The starting design was a 116-residue nanobody set against a Fis family transcriptional regulator from Gammaproteobacteria.

Target sequence: MKKSEKKINNQLLKALTEACEASLERFDGFVWLTHFVNYSHFPDSLSVVCIFDTNRQLDNLRHSDNAGSMAQLIKQTLSAQGIEIKDINKHIRFDTEEACKKENAGKWNLRFNQRSAYH

Starting nanobody: EVQLVESGGGLVQPGRSLTLSCAASGFTFSNVVMGWYRQAPGKQRELVAAIFGGSTNYADSVKGRFTISRDNAKNSIYLQMNSLRPEDTALYYCAAFPIISNEHYWGQGTQVTVSS

Modelled complex:
Amino acid sequence: MKKSEKKINNQLLKALTEACEASLERFDGFVWLTHFVNYSHFPDSLSVVCIFDTNRQLDNLRHSDNAGSMAQLIKQTLSAQGIEIKDINKHIRFDTEEACKKENAGKWNLRFNQRSAYH
Amino acid sequence: EVQLVESGGGLVQPGRSLTLSCAASGFTFSNVVMGWYRQAPGKQRELVAAIFGGSTNYADSVKGRFTISRDNAKNSIYLQMNSLRPEDTALYYCAAFPIISNEHYWGQGTQVTVSS
């Protein structure tokens, strides 16, 4: 890993750690998040995938101000680490444990590999 | 090498309690969402509980009965299961989801059977 890529990785780690902990406290049904990045096209390539337990809990988020609040939380934690994202909504993806169970037998590695939109 | 080793499963009567343990090695708990999942016969694996930092989340079916906790010094997580019901019968897995890596790790599971 190049020195510049390691710096970006450390910045992402710190930002996403804070966002994950805050999201677990604030958003009903949130479970975990992960990210995908191509350092050659950073920050445009950054994808943050937020995982909720049920489809209903994710629907509740989407039909409330909480989706915007979560996006702003993630934007703010990235900005605090020096990562500026113009349109944070283009970088956030949502998924659920329920959908992964139904479509991929609960196997997240399979689901992420099959869904190019997360990369 | 990352390893997750579950223990504490067994046969218990309804209404009793059981504590599951998961010892982790090959990584530190910082920046990793740790969780308990379960799979009953003929069903798909489902989330039971997750922990990250000081924050936790529970499946609705176990709220108020199950408690996830962690001990960073022992690199372990626990699941305290109270008021056990026959429908809690399952193979229980420890899982690790690092937030910076896409590698997900799973233990081999520990069997919990709730039966009279």

Every structure and every effect on binding described here was computed, not measured. Residues are numbered sequentially along each chain, without an antibody numbering scheme.

The nanobody's CDR2 lay along a target helix, with Phe52 against Thr17, Cys20 and Glu21, Ser55 beside Glu25, and Asn57 reaching past Leu24 to the backbone of Phe30. In CDR3, Ile99 and Ile100 sat between that helix and the strand running from Val31 to His35. Binder Val33, Phe97 and His104 gathered around the target's Trp32, while framework residues met its Val31, Asp53, Glu97 and Lys101. Each swap was made on the best design so far, called the parent.

S101Y in the binder was expected to leave affinity about where it was, so the parent stayed. Ser101 in CDR3 had only grazed the target's Thr34, and tyrosine found no steady partner at all. The larger side chain apparently had nothing to bury itself against.

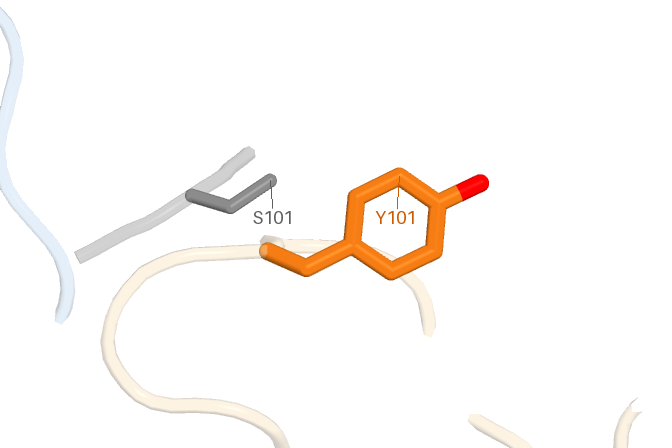
Close-up of S101Y, with the old side chain gray and the new one orange; target residues, blue in these views, are too distant to appear here. Here and below, any dashes link polar atoms that lie close in one sampled model; only those that persist from model to model count as bonds in the text.

Variant I99M roughly matched the parent in predicted affinity and was not kept. Methionine held this CDR3 position's contacts with target Leu16, Thr17 and Leu33, traded Leu13 for Cys20, and moved its backbone hydrogen bond from His35 to Thr34. One oily side chain seemed able to replace another in this largely nonpolar patch.

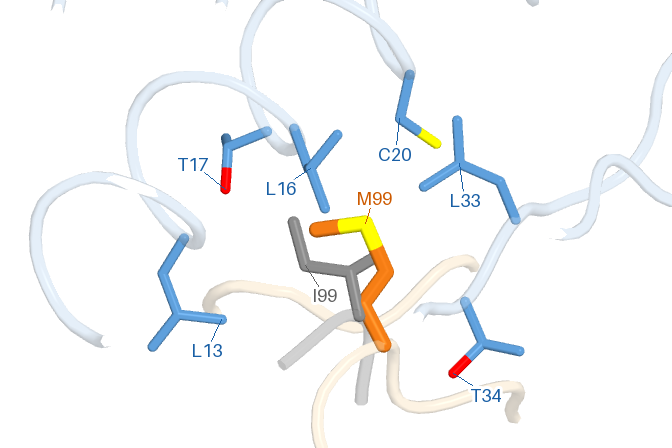
I99M among target Leu13, Leu16, Thr17, Cys20, Leu33 and Thr34.

For this binder, S55N was predicted to hinder binding, and it was dropped. Ser55 in CDR2 had hydrogen-bonded to the target's Glu25 and the backbone of Glu21, while touching Leu24. Asparagine rested against both glutamates without bonding to either. The lost bonds probably outweighed contacts gained elsewhere.

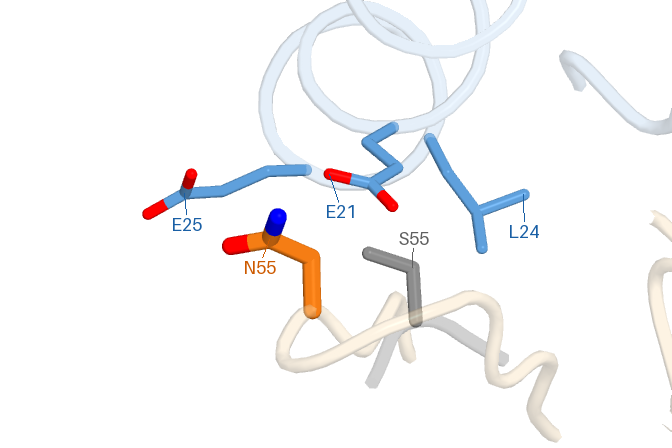
S55N beside target Glu21, Leu24 and Glu25.

According to the prediction, N102G made the binder better at holding the target, and this design became the parent. Asn102 in CDR3 had bonded to target Thr34 and leaned on Phe36. Glycine bonded to Thr34 through its backbone, and neighboring Ser101 gained a main-chain hydrogen bond with the backbone of target His35. Glycine's flexibility may have let the loop line up with the strand, although binder Asn31 lost touch with Leu13 and Ser55 lost its bond to Glu25.

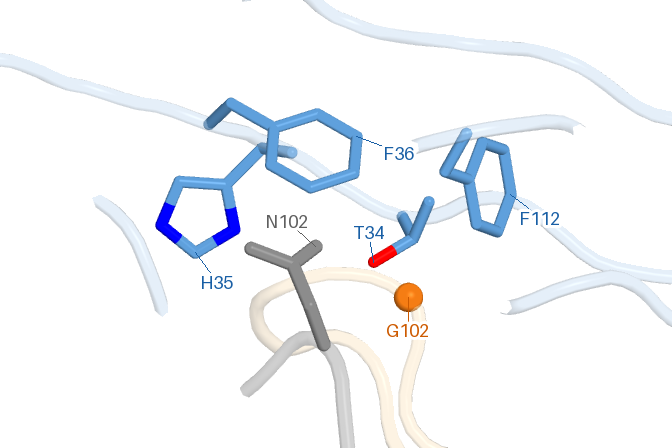
N102G with target Thr34, His35, Phe36 and Phe112.

The modeled complex suggested that H104S did little to change binding, and the parent was retained. In this parent, His104 of CDR3 lay against target Trp108 and Asn109. Serine kept only Trp108, while binder Ile99 gained a backbone bond to Thr34. The histidine ring appeared dispensable.

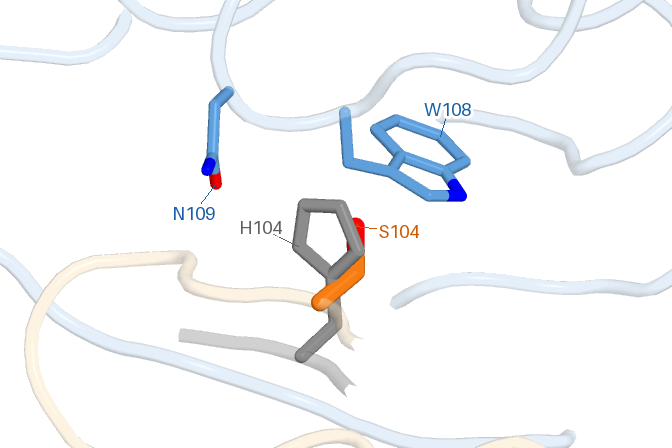
H104S next to target Trp108 and Asn109.

The computed interaction between the target and the F52N variant was essentially unaffected, so Phe52 remained. Its ring in CDR2 had spanned target Thr17, Cys20 and Glu21, whereas asparagine reached only Glu21. The contacts did not explain why that loss cost so little.

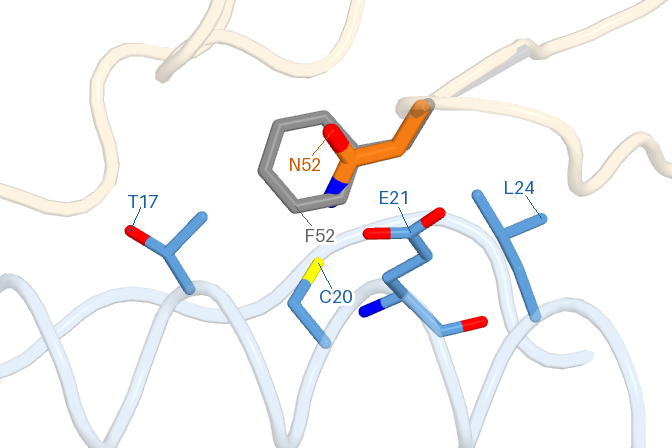
F52N facing target Thr17, Cys20, Glu21 and Leu24.

I99T was expected to lower affinity for the target and was set aside. Ile99 had nestled against target Leu16, Thr17, Cys20 and Leu33, with a backbone bond to His35. The shorter, more polar threonine made only glancing contacts, and binder Ser101 lost its backbone bonds to Thr34 and His35. The cost may have come from both poorer packing and a looser hold on the strand.

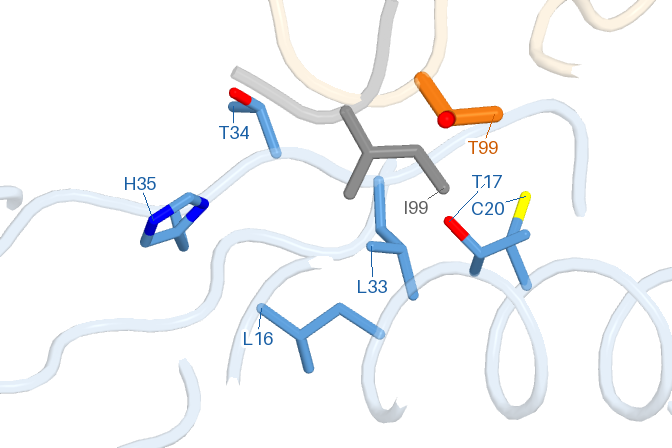
I99T with target Leu16, Thr17, Cys20, Leu33, Thr34 and His35.

With I99H on the binder, predicted affinity decreased relative to the parent, which stayed in place. Histidine hydrogen-bonded to target Thr17 and touched Cys20, but gave up Leu16, Leu33 and the backbone bond to His35. Binder Asn31 lost its own bond to Thr17, and Ser101 its bond to Thr34. New bonds from binder Thr56 and His104 apparently could not make up for a ring that fitted the site poorly.

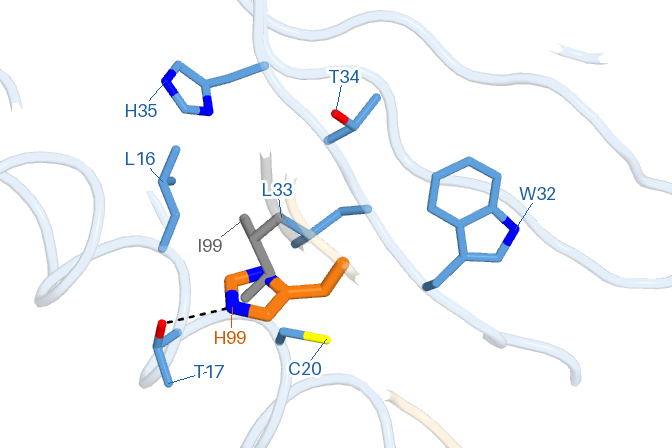
I99H near target Leu16, Thr17, Cys20 and Trp32 through His35.

N57G hindered modeled binding severely and was discarded. Asn57 in CDR2 had rested on target Leu24 and bonded to the backbone of Phe30, whereas glycine merely brushed Leu24. Over in CDR3, the backbone bonds from Ile99 and Ser101 to target His35 also disappeared, suggesting that Asn57 helped position more than its own loop.

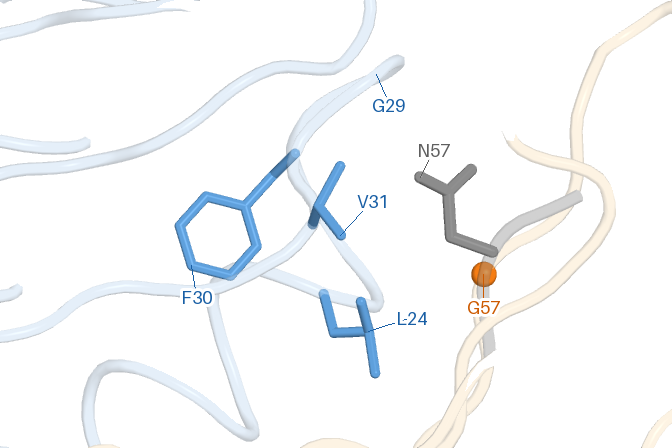
N57G beside target Leu24, Gly29, Phe30 and Val31.

By the prediction, F97N left the binder better able to hold the target, and it was carried forward with N102G. Both side chains at this CDR3 position touched target Trp32. The gains lay elsewhere: binder Ser55 and the backbone of Thr56 bonded to Glu25, and Ile99 reached Leu13. A smaller residue against the bulky tryptophan may have let the nanobody settle more closely onto the helix.

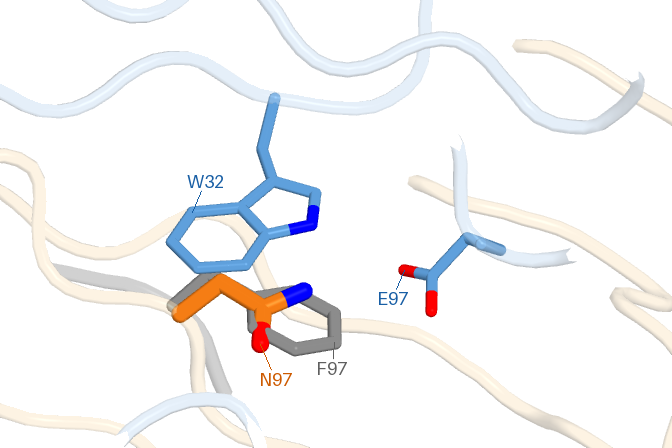
F97N with target Trp32 and Glu97.

The modeled complex indicated that P98N tightened binding, making this design the new parent. Pro98 in CDR3 had only skimmed the target strand, but Asn98 made a backbone hydrogen bond to Thr34. Binder Ile100 took over the backbone bonding to His35 from Ile99 and Ser101, and Ile99 let go of Leu13. Proline restricts the main chain and lacks an amide hydrogen, so replacing it plausibly allowed a better pairing with the strand.

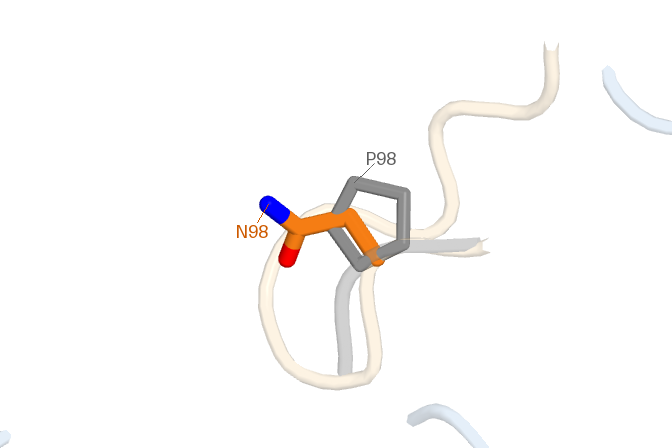
Close-up of P98N, with no target residue near enough to be drawn.

The predicted interaction with the I100Y variant was about the same, and the swap was not adopted. Tyrosine preserved Ile100's contacts with target Leu13 and His35, backbone bond included, and added a hydrogen bond to Asn9. Meanwhile binder Asn98 lost its backbone bond to Thr34, so gain and loss may have canceled.

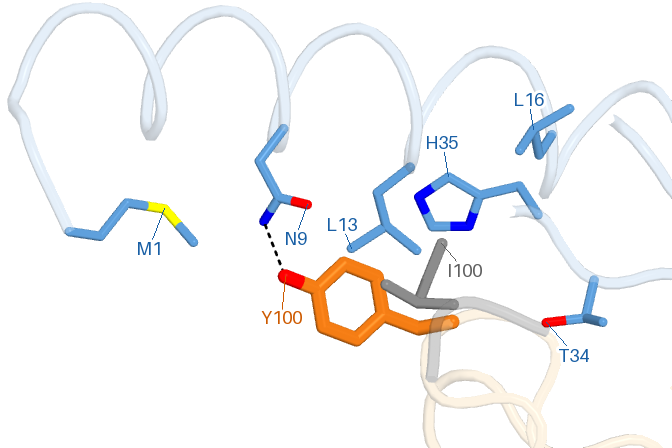
I100Y among target residues including Asn9, Leu13, Leu16, Thr34 and His35.

N57D was expected to lower affinity sharply and was rejected. The variant could not be placed reliably on the target, so its contacts were unknown. In the parent, Asn57 touched target Leu24 and bonded to the Phe30 backbone. Aspartate has nearly the same shape, but its side chain cannot donate a hydrogen bond and would bring negative charge to an already acidic region. Either could account for the result.

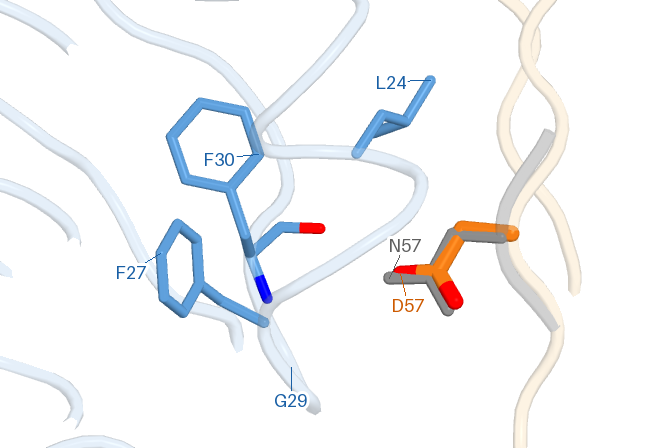
N57D laid onto the parent's pose, with target Leu24, Phe27, Gly29 and Phe30.

Variant G53S came out level with the parent in computed affinity, so glycine stayed. Gly53 in CDR2 had scarcely reached target Glu21, while serine pressed against it and formed a hydrogen bond. Such a bond may gain little when both partners must give up water to make it.

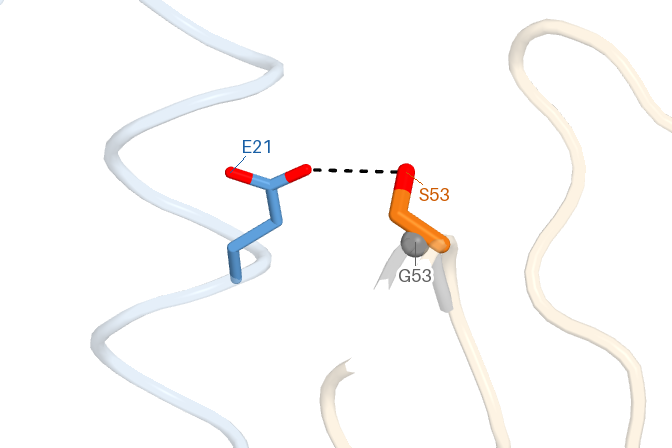
G53S next to target Glu21.

For this binder, I99N was predicted to be about neutral and was not carried forward. Asparagine kept the contact with target Leu33 and the backbone bond to Thr34, but lost Leu16 and Thr17. Framework contacts with target Glu97 and Val31 also went. Threonine and histidine had been tried on an earlier parent, and perhaps the rearranged loop now depended less on nonpolar packing here, though no design tested that directly.

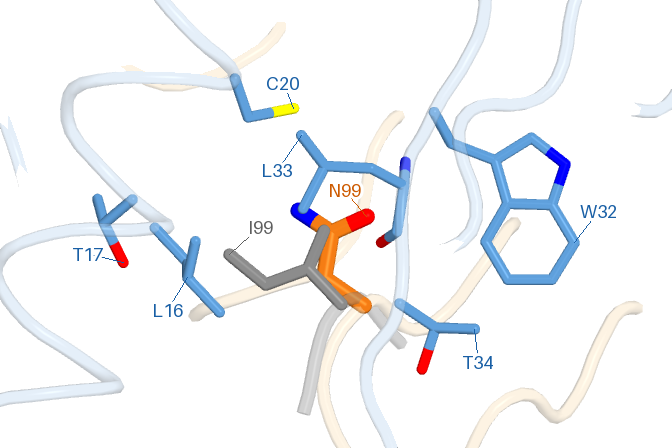
I99N with target Leu16, Thr17, Cys20, Trp32, Leu33 and Thr34.

According to the prediction, H104S on the current parent improved the hold on the target, and it was kept. His104 had by now been touching only target Trp108, whereas serine met both Trp108 and Trp32. In the framework, Tyr37 parted from target Glu97, and Leu47 from Val31. The same swap had been neutral before F97N+P98N, so those changes probably created a setting in which a small residue fitted better against the tryptophans.

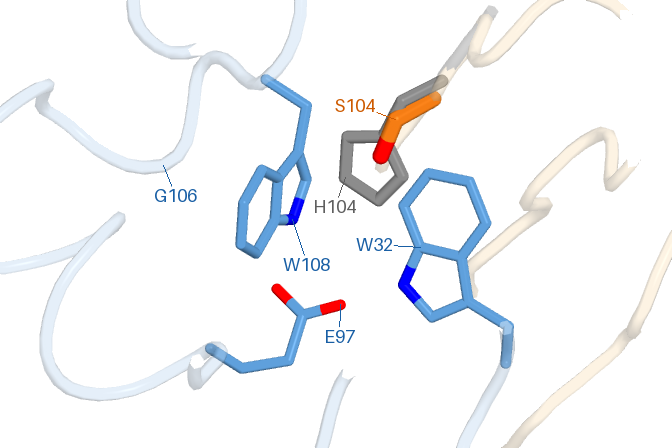
H104S with target Trp32, Glu97, Gly106 and Trp108.

The modeled complex suggested that S55N, on this parent, left binding much as it was, and serine was retained. Asparagine lost target Leu24 but this time preserved the hydrogen bonds to Glu25 and the Glu21 backbone, which may be why it escaped its earlier penalty. Binder Gly54 gained a backbone bond to Glu21, while Ile99 lost Leu16 and Ile100 lost its bond to His35.

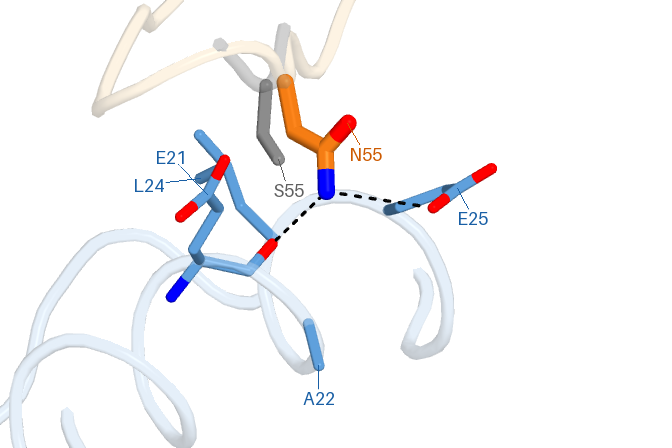
S55N beside target Glu21, Ala22, Leu24 and Glu25.

The computed interaction between the target and the I100V variant was largely unaffected, and the parent stood. The shorter valine only grazed target Leu13, Thr34 and His35, without isoleucine's backbone bond to His35, and binder Ile99 lost Leu16. The contacts alone did not explain this tolerance.

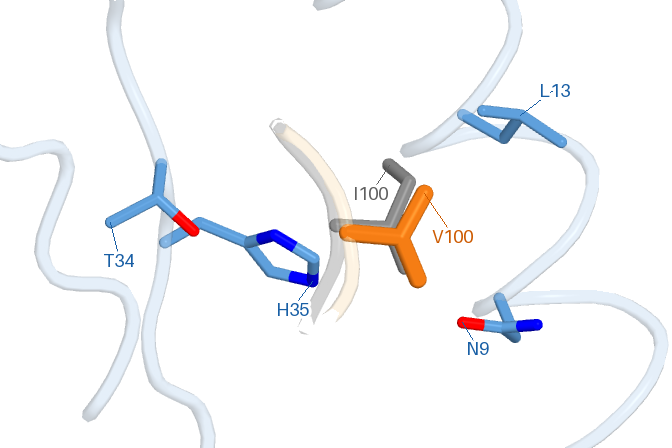
I100V near target Asn9, Leu13, Thr34 and His35.

The best design overall was F97N+P98N+N102G+H104S, with all its swaps in CDR3. It was predicted to bind far better than the starting nanobody, and its interface was modeled with confidence.

Final nanobody: EVQLVESGGGLVQPGRSLTLSCAASGFTFSNVVMGWYRQAPGKQRELVAAIFGGSTNYADSVKGRFTISRDNAKNSIYLQMNSLRPEDTALYYCAANNIISGESYWGQGTQVTVSS

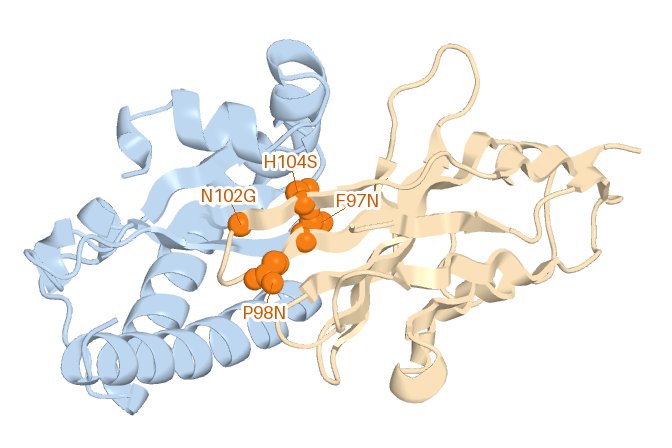
The whole final complex, with the target pale blue, the binder pale orange and the side chains that differ from the start as orange spheres.

Against this target, the predictions favored a binder anchored by CDR2, with a CDR3 able to lay its backbone along the target's Thr34 and His35. The clearest side-chain requirement was binder Asn57, a neutral amide that touched target Leu24 and bonded to the Phe30 backbone. Removing that side chain or making it acidic was very costly. Position 55 was best left as a serine bonding to target Glu21 and Glu25, since asparagine matched it only when those bonds survived.

In CDR3, the predictions favored asparagine over proline at 98 and glycine at 102, along with smaller polar residues, Asn97 and then Ser104, in place of rings facing the target's Trp32 and Trp108. Isoleucine was a dependable choice at 99, between helix and strand. Methionine and asparagine were each tolerated there in the parent tested, while threonine and histidine were swaps to avoid. The alternatives tried at binder positions 52, 53, 100 and 101 brought no predicted benefit, even when they added bulk or a hydrogen bond.